# Editing a minibinder against a Mangrovibacter spore coat protein U/FanG domain

The target is a spore coat protein U/FanG domain-containing protein from Mangrovibacter, possibly just one domain of it. Its site consists of strands and neighbouring loops.

Target sequence: MKVKNIAYACALAVISFANQADDNTSMHVTLQVMKSCSLSASDMDFSRHSSADTSEITASSELSITCTKGTPWKLTADSADQANGTFYLHPSSDMTDAANIAYKLYSDASKSEQITSTDGLESTGTGTLQNQTLYGVIEANALTSAVAGQYDDDVNLYLTY

The starting minibinder has 63 residues: DEEIFEGLHYEFSYENGRNLLAASRKDGEPPTEEELEAVREFMRERQRERRKKRKKKKKKKKK

Modelled complex:
């Protein structure tokens, strides 16, 4: 009878030794990596054209976009006088009776993906530089009645993520 | 100033007559359409101010 009770005490000691393996002191360590994007762009230059030029006129701008890997992003554009996706080249202030010249922006050379204030280029960040080309298009025959001189426009670019 | 868009993280730059803005919400989600429209209106107003300044300068040069 008493010898069986001593065997129980030895079994309890073994159980007590096993419980040491479960108690670990730990430190909670954290890092937050924030989503981040940057954007730069080259100028867009339609260059020189005669008012007798009846062809469609195109120009391009190179965008440099860097977003944190896996971050969806969207590029859109507007200006103070943009309307329904149409942008306007403005005549120099010393030009009399000169109208604005309409143009549109596209994310592709085939003009299937227009850039507006709400519609734009969408992609996902790679963590490295993504090069993108924007295309400006002046429609055929748009220069027929144009007054000779310099035209310019300023465009706002928005990269949202 | 940079505080005018409460709730947004943004990076603004001005390059060669262009306003460039990269923006997200502080909670890590994309800006809402209301937030983005407020940003667009701010940027359009800055553009209007620059155009007005350029027209005034060119008008003085003509005289």
């Amino acid at each position: 009878m008493k010898v069986k009770n001593i065997a129980y005490a030895c079994a309890l000691a073994v159980i007590s030794f096993a419980n040491q393996a479960d108690d670990n002191t730990s430190m909670h360590v954290t890092l937050q990596v924030m989503k981040s994007c940057s954007l730069s762009a080259s100028d867009m230059d339609f260059s020189r054209h005669s008012s007798a030029d009846t062809s469609e006129i195109t120009a391009s701008s190179e965008l440099s976009i860097t977003c944190t890997k896996g971050t969806p992003w969207k590029l859109t554009a507007d200006s103070a006088d943009q309307a329904n996706g149409t942008f306007y080249l403005h005549p120099s202030s010393d030009m009399t009776d000169a109208a604005n010249i309409a143009y549109k922006l596209y994310s592709d050379a085939s003009k299937s993906e227009q850039i507006t204030s709400t519609d734009g280029l969408e992609s996902t960040g790679t963590g490295t530089l993504q090069n993108q080309t924007l295309y400006g298009v002046i429609e055929a025959n748009a220069l027929t009645s144009a007054v000779a001189g310099q035209y310019d426009d300023d465009v706002n670019l928005y990269l949202t993520y | 100033d940079e505080e005018i868009f409460e709730g947004l993280h943004y990076e603004f730059s001005y390059e060669n007559g262009r306003n460039l803005l990269a923006a997200s919400r502080k909670d890590g989600e994309p800006p809402t359409e209301e937030e983005l429209e407020a940003v667009r209106e701010f940027m359009r107003e800055r553009q209007r101010e620059r155009r007005k300044k350029r027209k005034k300068k060119k008008k003085k040069k003509k005289k």

The binder's second strand pairs with the target's L157 to Y161, while its helix lies across Y158 and the loops around A80 and D154. All structures and binding effects here come from computation rather than experiment. Each variant is made from, and compared with, the best design so far.

## 1. A22V and Q47N

What happens with A22V in the binder's second strand and Q47N in its helix?

The pair is predicted to be neutral and is not kept. V22 adds the target's S38 and Y161 to alanine's contacts with C37 and L159. The shorter N47 still hydrogen-bonds to the target's D154 backbone and N156, but no longer reaches S79 or A80.

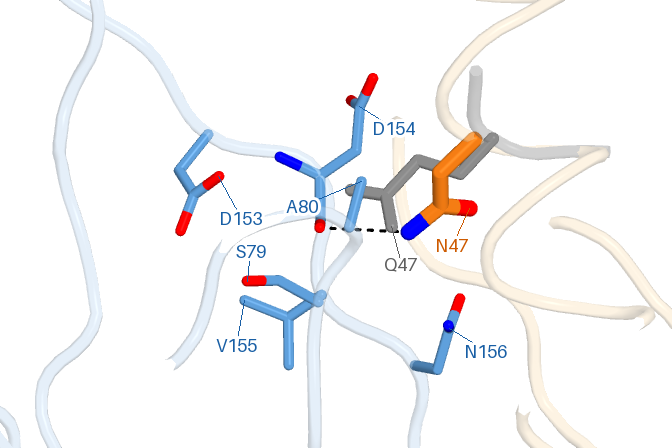
Q47N near the target's S79, A80, D154 and N156, with the old side chain gray, the new orange and target residues blue. Each close-up shows one of several predicted models, with close polar atoms joined by dashes; a bond that most other predictions lack is treated as absent in the text.

## 2. E15K and Q47N

How does Q47N fare alongside E15K in the first strand?

This variant ranks higher and becomes the best design so far. E15 only grazes the target, and K15 has no lasting contact. N47 again bonds to the target's D154 and N156, while binder N16 and G17 gain hydrogen bonds to the target's D43 and V155. Replacing a negative charge with a positive one may suit this aspartate-rich site, though neither edit is tested alone.

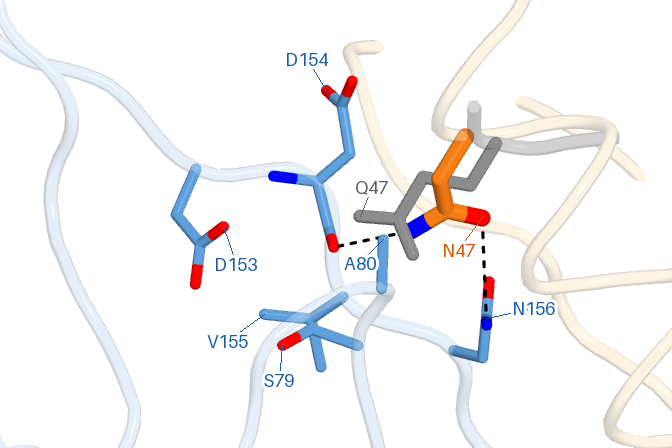
Q47N beside the target's S79, A80, D154 and N156.

## 3. L36W and V39T

What follows from two helix edits, L36W and V39T?

Computed binding drops sharply. W36 adds the target's Y158 to leucine's contact with T160, while T39 loses valine's faint touch on Y158. The large ring may crowd the interface, or the polar threonine may disturb the helix's packing.

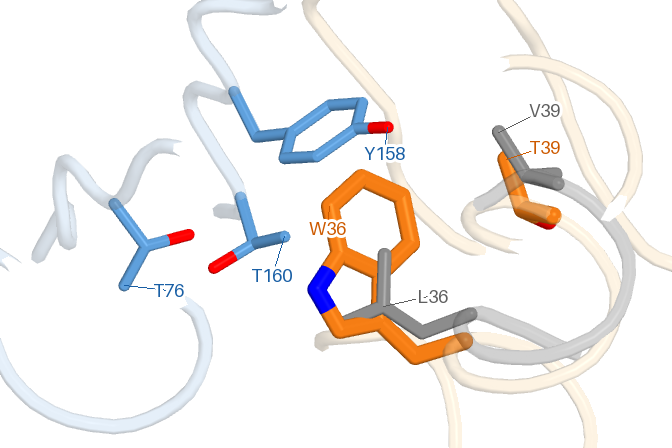
L36W and V39T with the target's T76, Y158 and T160.

## 4. L20A and P30R

How do L20A in the second strand and P30R in the following loop compare?

The ranking hardly moves, and neither is kept. L20 rests against the target's L39, S40, A41 and L157, whereas alanine reaches only L39. R30 retains proline's contact with the target's Y161 and adds a salt bridge to E122 and a hydrogen bond to the P72 backbone. These gains may offset the lost packing.

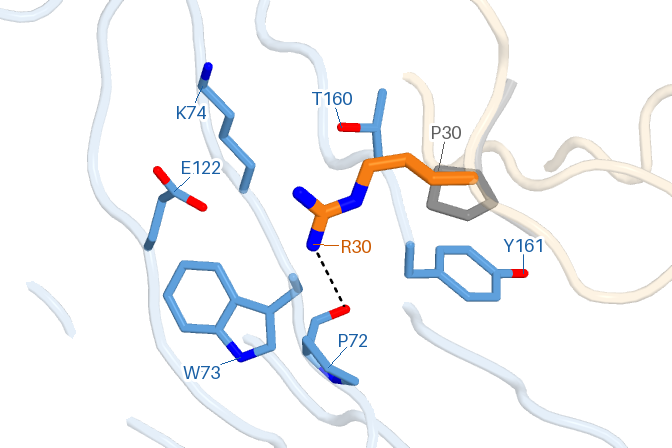
P30R near the target's P72, E122, T160 and Y161.

## 5. E11R

What does E11R in the first strand do?

Computed binding goes down. Glutamate brushes the target's C37, S38 and L39, and arginine only S38. Such faint contacts explain little, although binder G17 also loses its backbone bond to the target's V155, and binder R18 loses some packing.

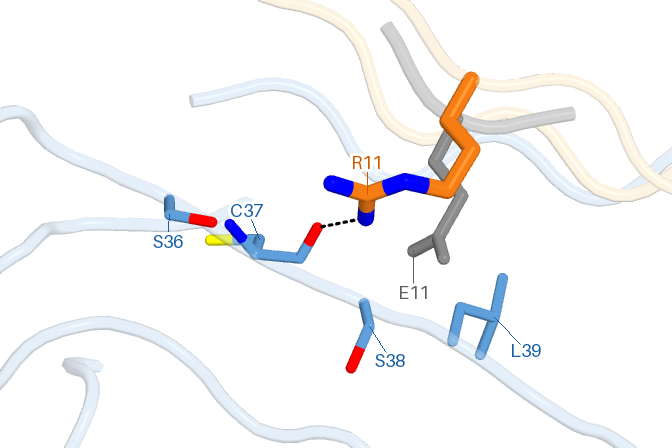
E11R beside the target's C37, S38 and L39.

## 6. A23H

How does the second strand respond to A23H?

The variant is expected to be a weaker binder. Histidine keeps the backbone bonds to the target's L159 and Y161 and adds a hydrogen bond to T160. However, binder P30 and L36 lose their packing on the target's Y161 and T160, suggesting that the ring displaces its neighbours.

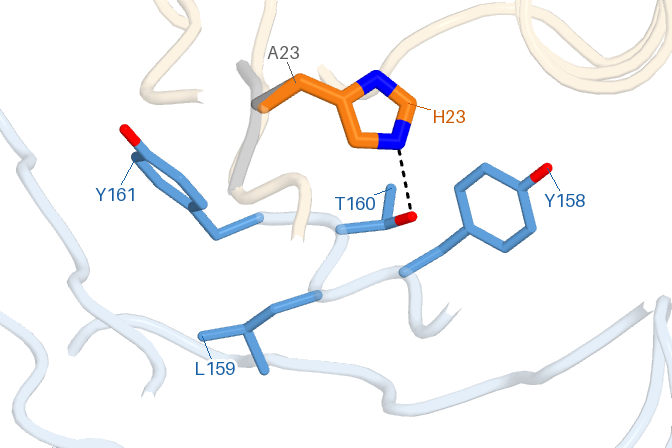
A23H with the target's Y158, L159, T160 and Y161.

## 7. L21E

What is the effect of L21E on the same strand?

It is predicted to be deleterious. Glutamate preserves the backbone bonds to the target's L157 and L159 and still lies against Y158, but a charge probably suits that aromatic surface less than leucine does. Binder N16 and G17 also lose their hydrogen bonds to the target.

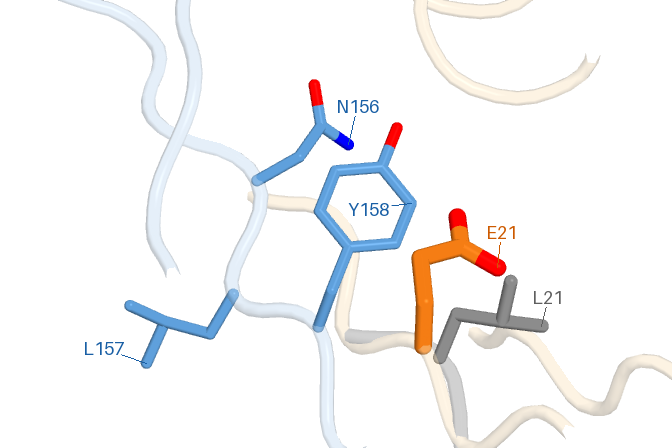
L21E beside the target's N156, L157 and Y158.

## 8. R18F and R40W

What if two arginines become aromatic, with R18F in the second strand and R40W in the helix?

The variant ranks far lower. F18 reaches the target's S61, V155 and L157, but gives up the salt bridge to D43 and the hydrogen bond to A41. W40 still contacts the target's Y158 but loses arginine's bond to the S117 backbone. Either the lost bonds or the bulky rings could be responsible.

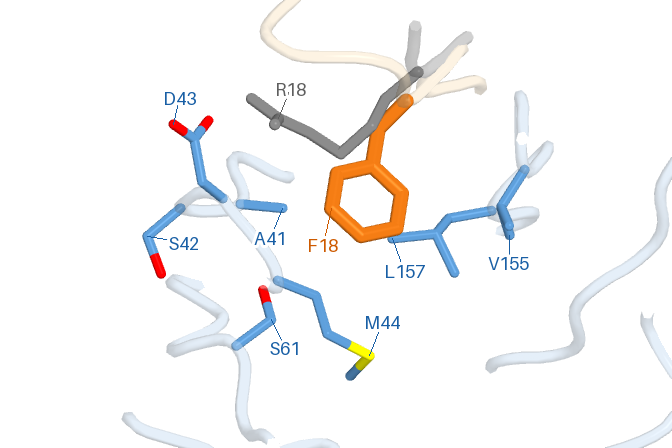
R18F among the target's A41, D43, S61, V155 and L157.

## 9. K58Q

Does K58Q, late in the helix, alter the prediction?

Computed binding stays about level, so K58 remains. Lysine's hydrogen bond to the target's S92 gives way to glutamine's bonds to S93, apparently an even trade.

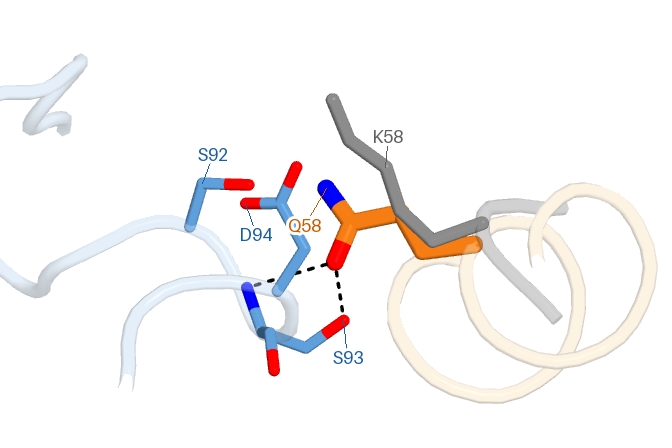
K58Q near the target's S92, S93 and D94.

## 10. G17N

What comes of G17N in the turn between the binder's strands?

The edit is predicted to be neutral and is left behind. Glycine's backbone bond to the target's V155 disappears, and asparagine merely skims D152 through V155. That bond therefore seems dispensable.

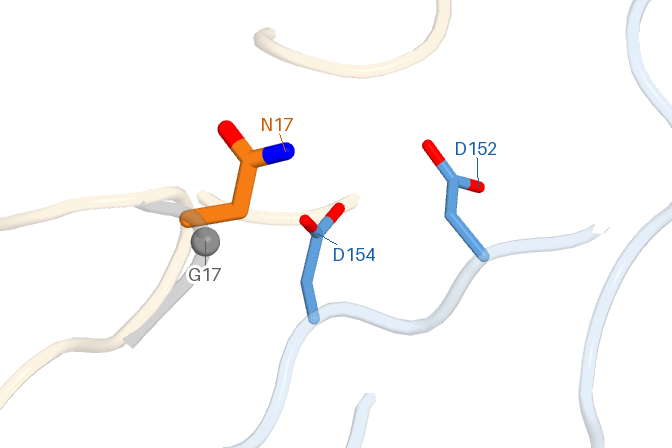
G17N with the target's D152 and D154.

## 11. E29Y and R44K

How does the binder fare with E29Y in the loop and R44K in the helix?

It ranks about the same, and neither edit is kept. Both residues at position 29 only graze the target's Y161. K44 stays against the target's D78 and A80 but loses the salt bridge to D78. Retaining a positive charge there may be enough.

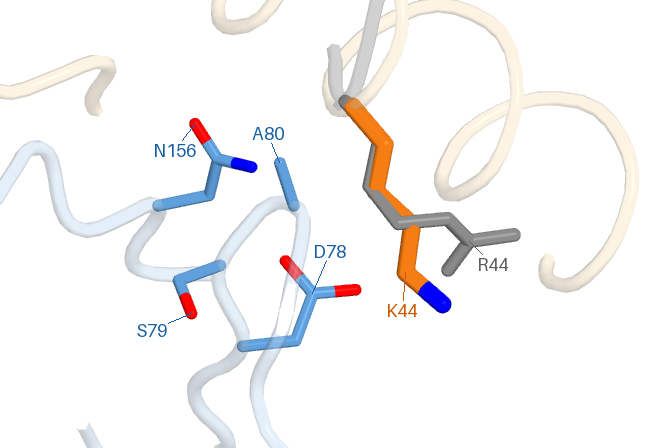
R44K beside the target's D78, S79 and A80.

## 12. E29V and R44E

What about E29V and R44E at those same positions?

This is expected to be a much weaker binder. The complex cannot be modelled reliably, so the new contacts are unknown. Repulsion between E44 and the target's D78, formerly arginine's partner, is a plausible cause, though E29V may contribute.

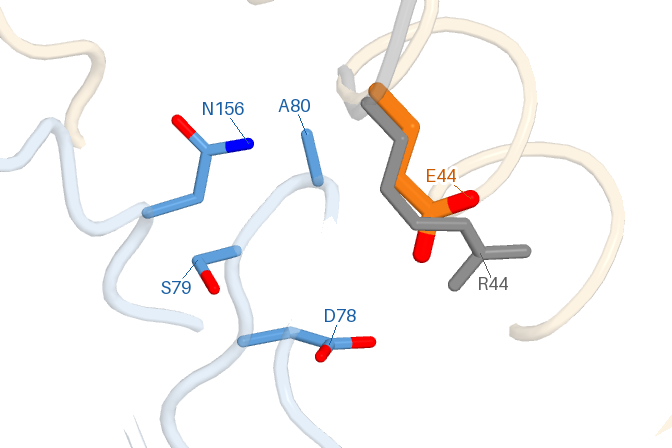
R44E and the target's D78, S79 and A80.

## 13. V39A and R51K

Where do the helix edits V39A and R51K leave the design?

Computed binding falls. Alanine, like valine, scarcely meets the target's Y158, while K51 hydrogen-bonds to the target's H90 where arginine packs against it. Binder G17 and N19 both lose backbone bonds to the target's V155, hinting at looser strand pairing that cannot be assigned to either edit.

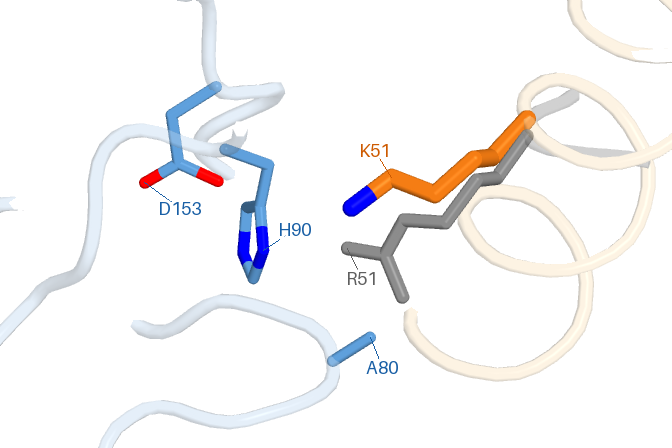
R51K near the target's A80, H90 and D153.

## 14. A23I

What does A23I do in the second strand?

It is predicted to be beneficial and joins the best design so far. The backbone bonds to the target's L159 and Y161 are unchanged, so contacts do not explain the gain. Isoleucine's branched side chain favors strand conformations and may steady the pairing without the displacement seen with histidine.

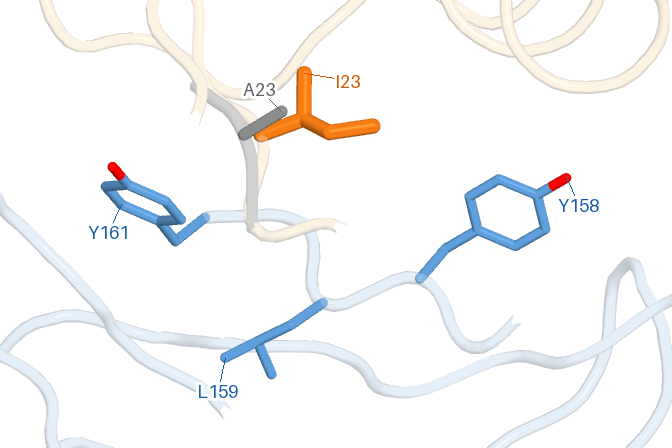
A23I beside the target's Y158, L159 and Y161.

## 15. R18Q and L21E

What happens when R18Q accompanies L21E in the second strand?

The variant ranks lower. Q18 loses the salt bridge to the target's D43 and only brushes A41 through D43. E21 keeps leucine's contacts, but binder N16, G17 and N19 each lose hydrogen bonding to the target. Since L21E alone lowers the ranking, R18Q need not be the cause.

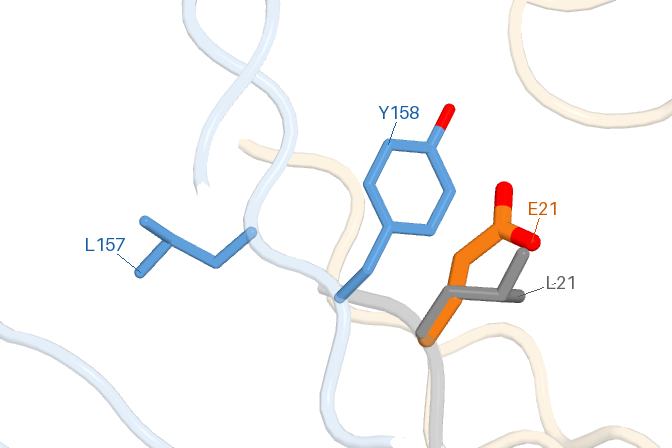
L21E with the target's L157 and Y158.

## 16. A22L and L36F

How do A22L in the second strand and L36F in the helix fare together?

They are predicted to be deleterious, despite touching more of the target. L22 adds the target's C37, S38 and L39, and F36 adds Y158, but binder R40 loses its bond to the target's S117 backbone. As with tryptophan, a ring at position 36 may be too bulky, although neither ring is tested alone.

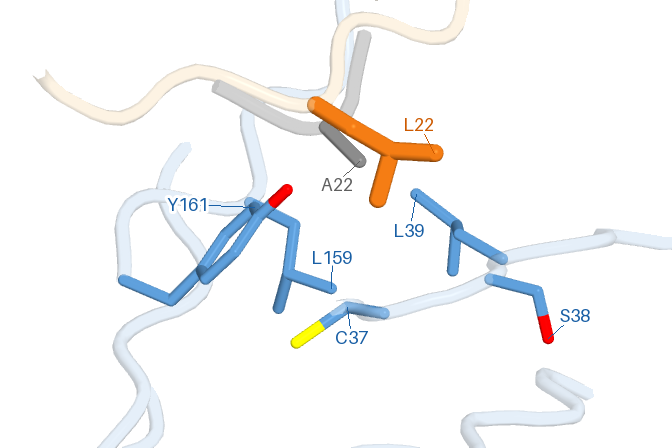
A22L among the target's C37, S38, L39 and L159.

## 17. L8F and R18I

What results from L8F in the first strand and R18I in the second?

Computed binding goes up, and both edits are carried forward. Position 8 has no lasting target contact before or after. I18 trades the bonds to the target's A41 and D43 for packing on L157, and binder S24 gains a hydrogen bond to the target's Y161 backbone. The salt bridge evidently is not essential. A branched hydrophobic residue may suit this strand, though L8F could share the credit.

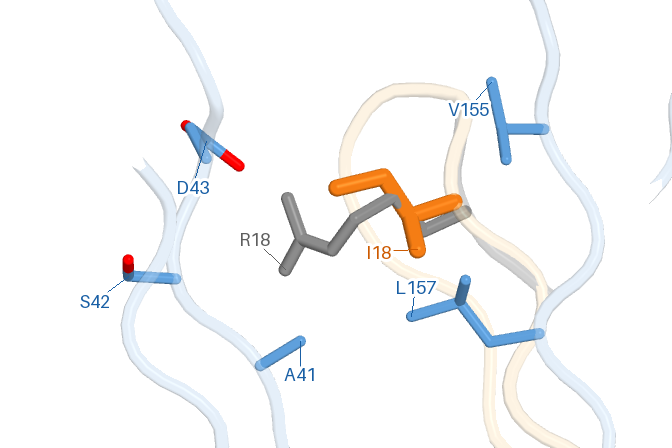
R18I near the target's A41, D43, V155 and L157.

## 18. E11K

What is the effect of E11K in the first strand?

It is predicted to be neutral, so E11 stays. Lysine keeps the packing on the target's S38 and adds hydrogen bonds to S36 and the C37 backbone. The contacts do not explain why these bring no gain.

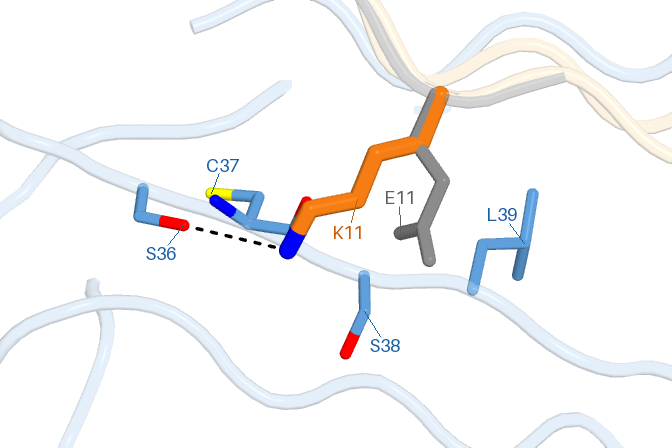
E11K beside the target's S36, C37 and S38.

## What the predictions favor

Variant 17 is the overall best, carrying L8F, E15K, R18I, A23I and Q47N. It ranks far above the start, with a confidently modelled interface.

Final sequence: DEEIFEGFHYEFSYKNGINLLAISRKDGEPPTEEELEAVREFMRERNRERRKKRKKKKKKKKK

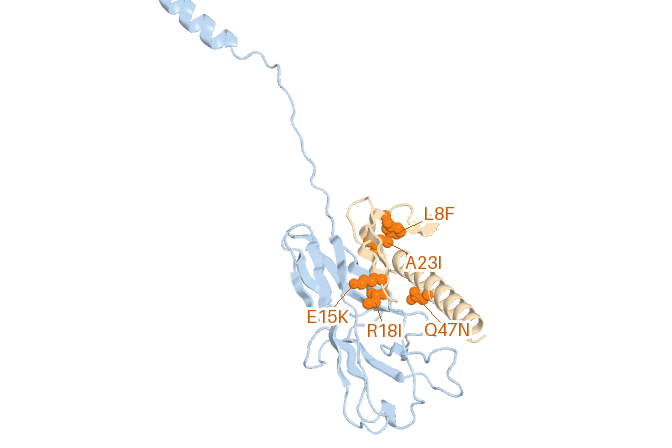
The whole final complex, with the target pale blue, the binder pale orange and side chains that differ from the start as orange spheres.

The predictions favor a binder strand whose positions 19, 21 and 23 pair with the target's backbone from V155 to Y161. Hydrophobic side chains suit it: leucine at 21 against the target's Y158, isoleucine at 23 and, less certainly, isoleucine at 18 against the target's L157.

On the helix, the favored design places L36 against the target's T160, and R40 and M43 against Y158. N47 hydrogen-bonds to the target's D154 and N156, while R44, R51 and R54 supply positive charge to D78, D152 and D154.

The predictions argue against glutamate at binder position 21, histidine at 23 and arginine at 11. Evidence from paired edits also cautions against a negative charge at 44, aromatic rings at 36 and replacing V39 with alanine or threonine. Extra contacts alone do not reliably raise computed binding, and side chains that preserve the strand pairing and its surrounding packing appear the safer choice.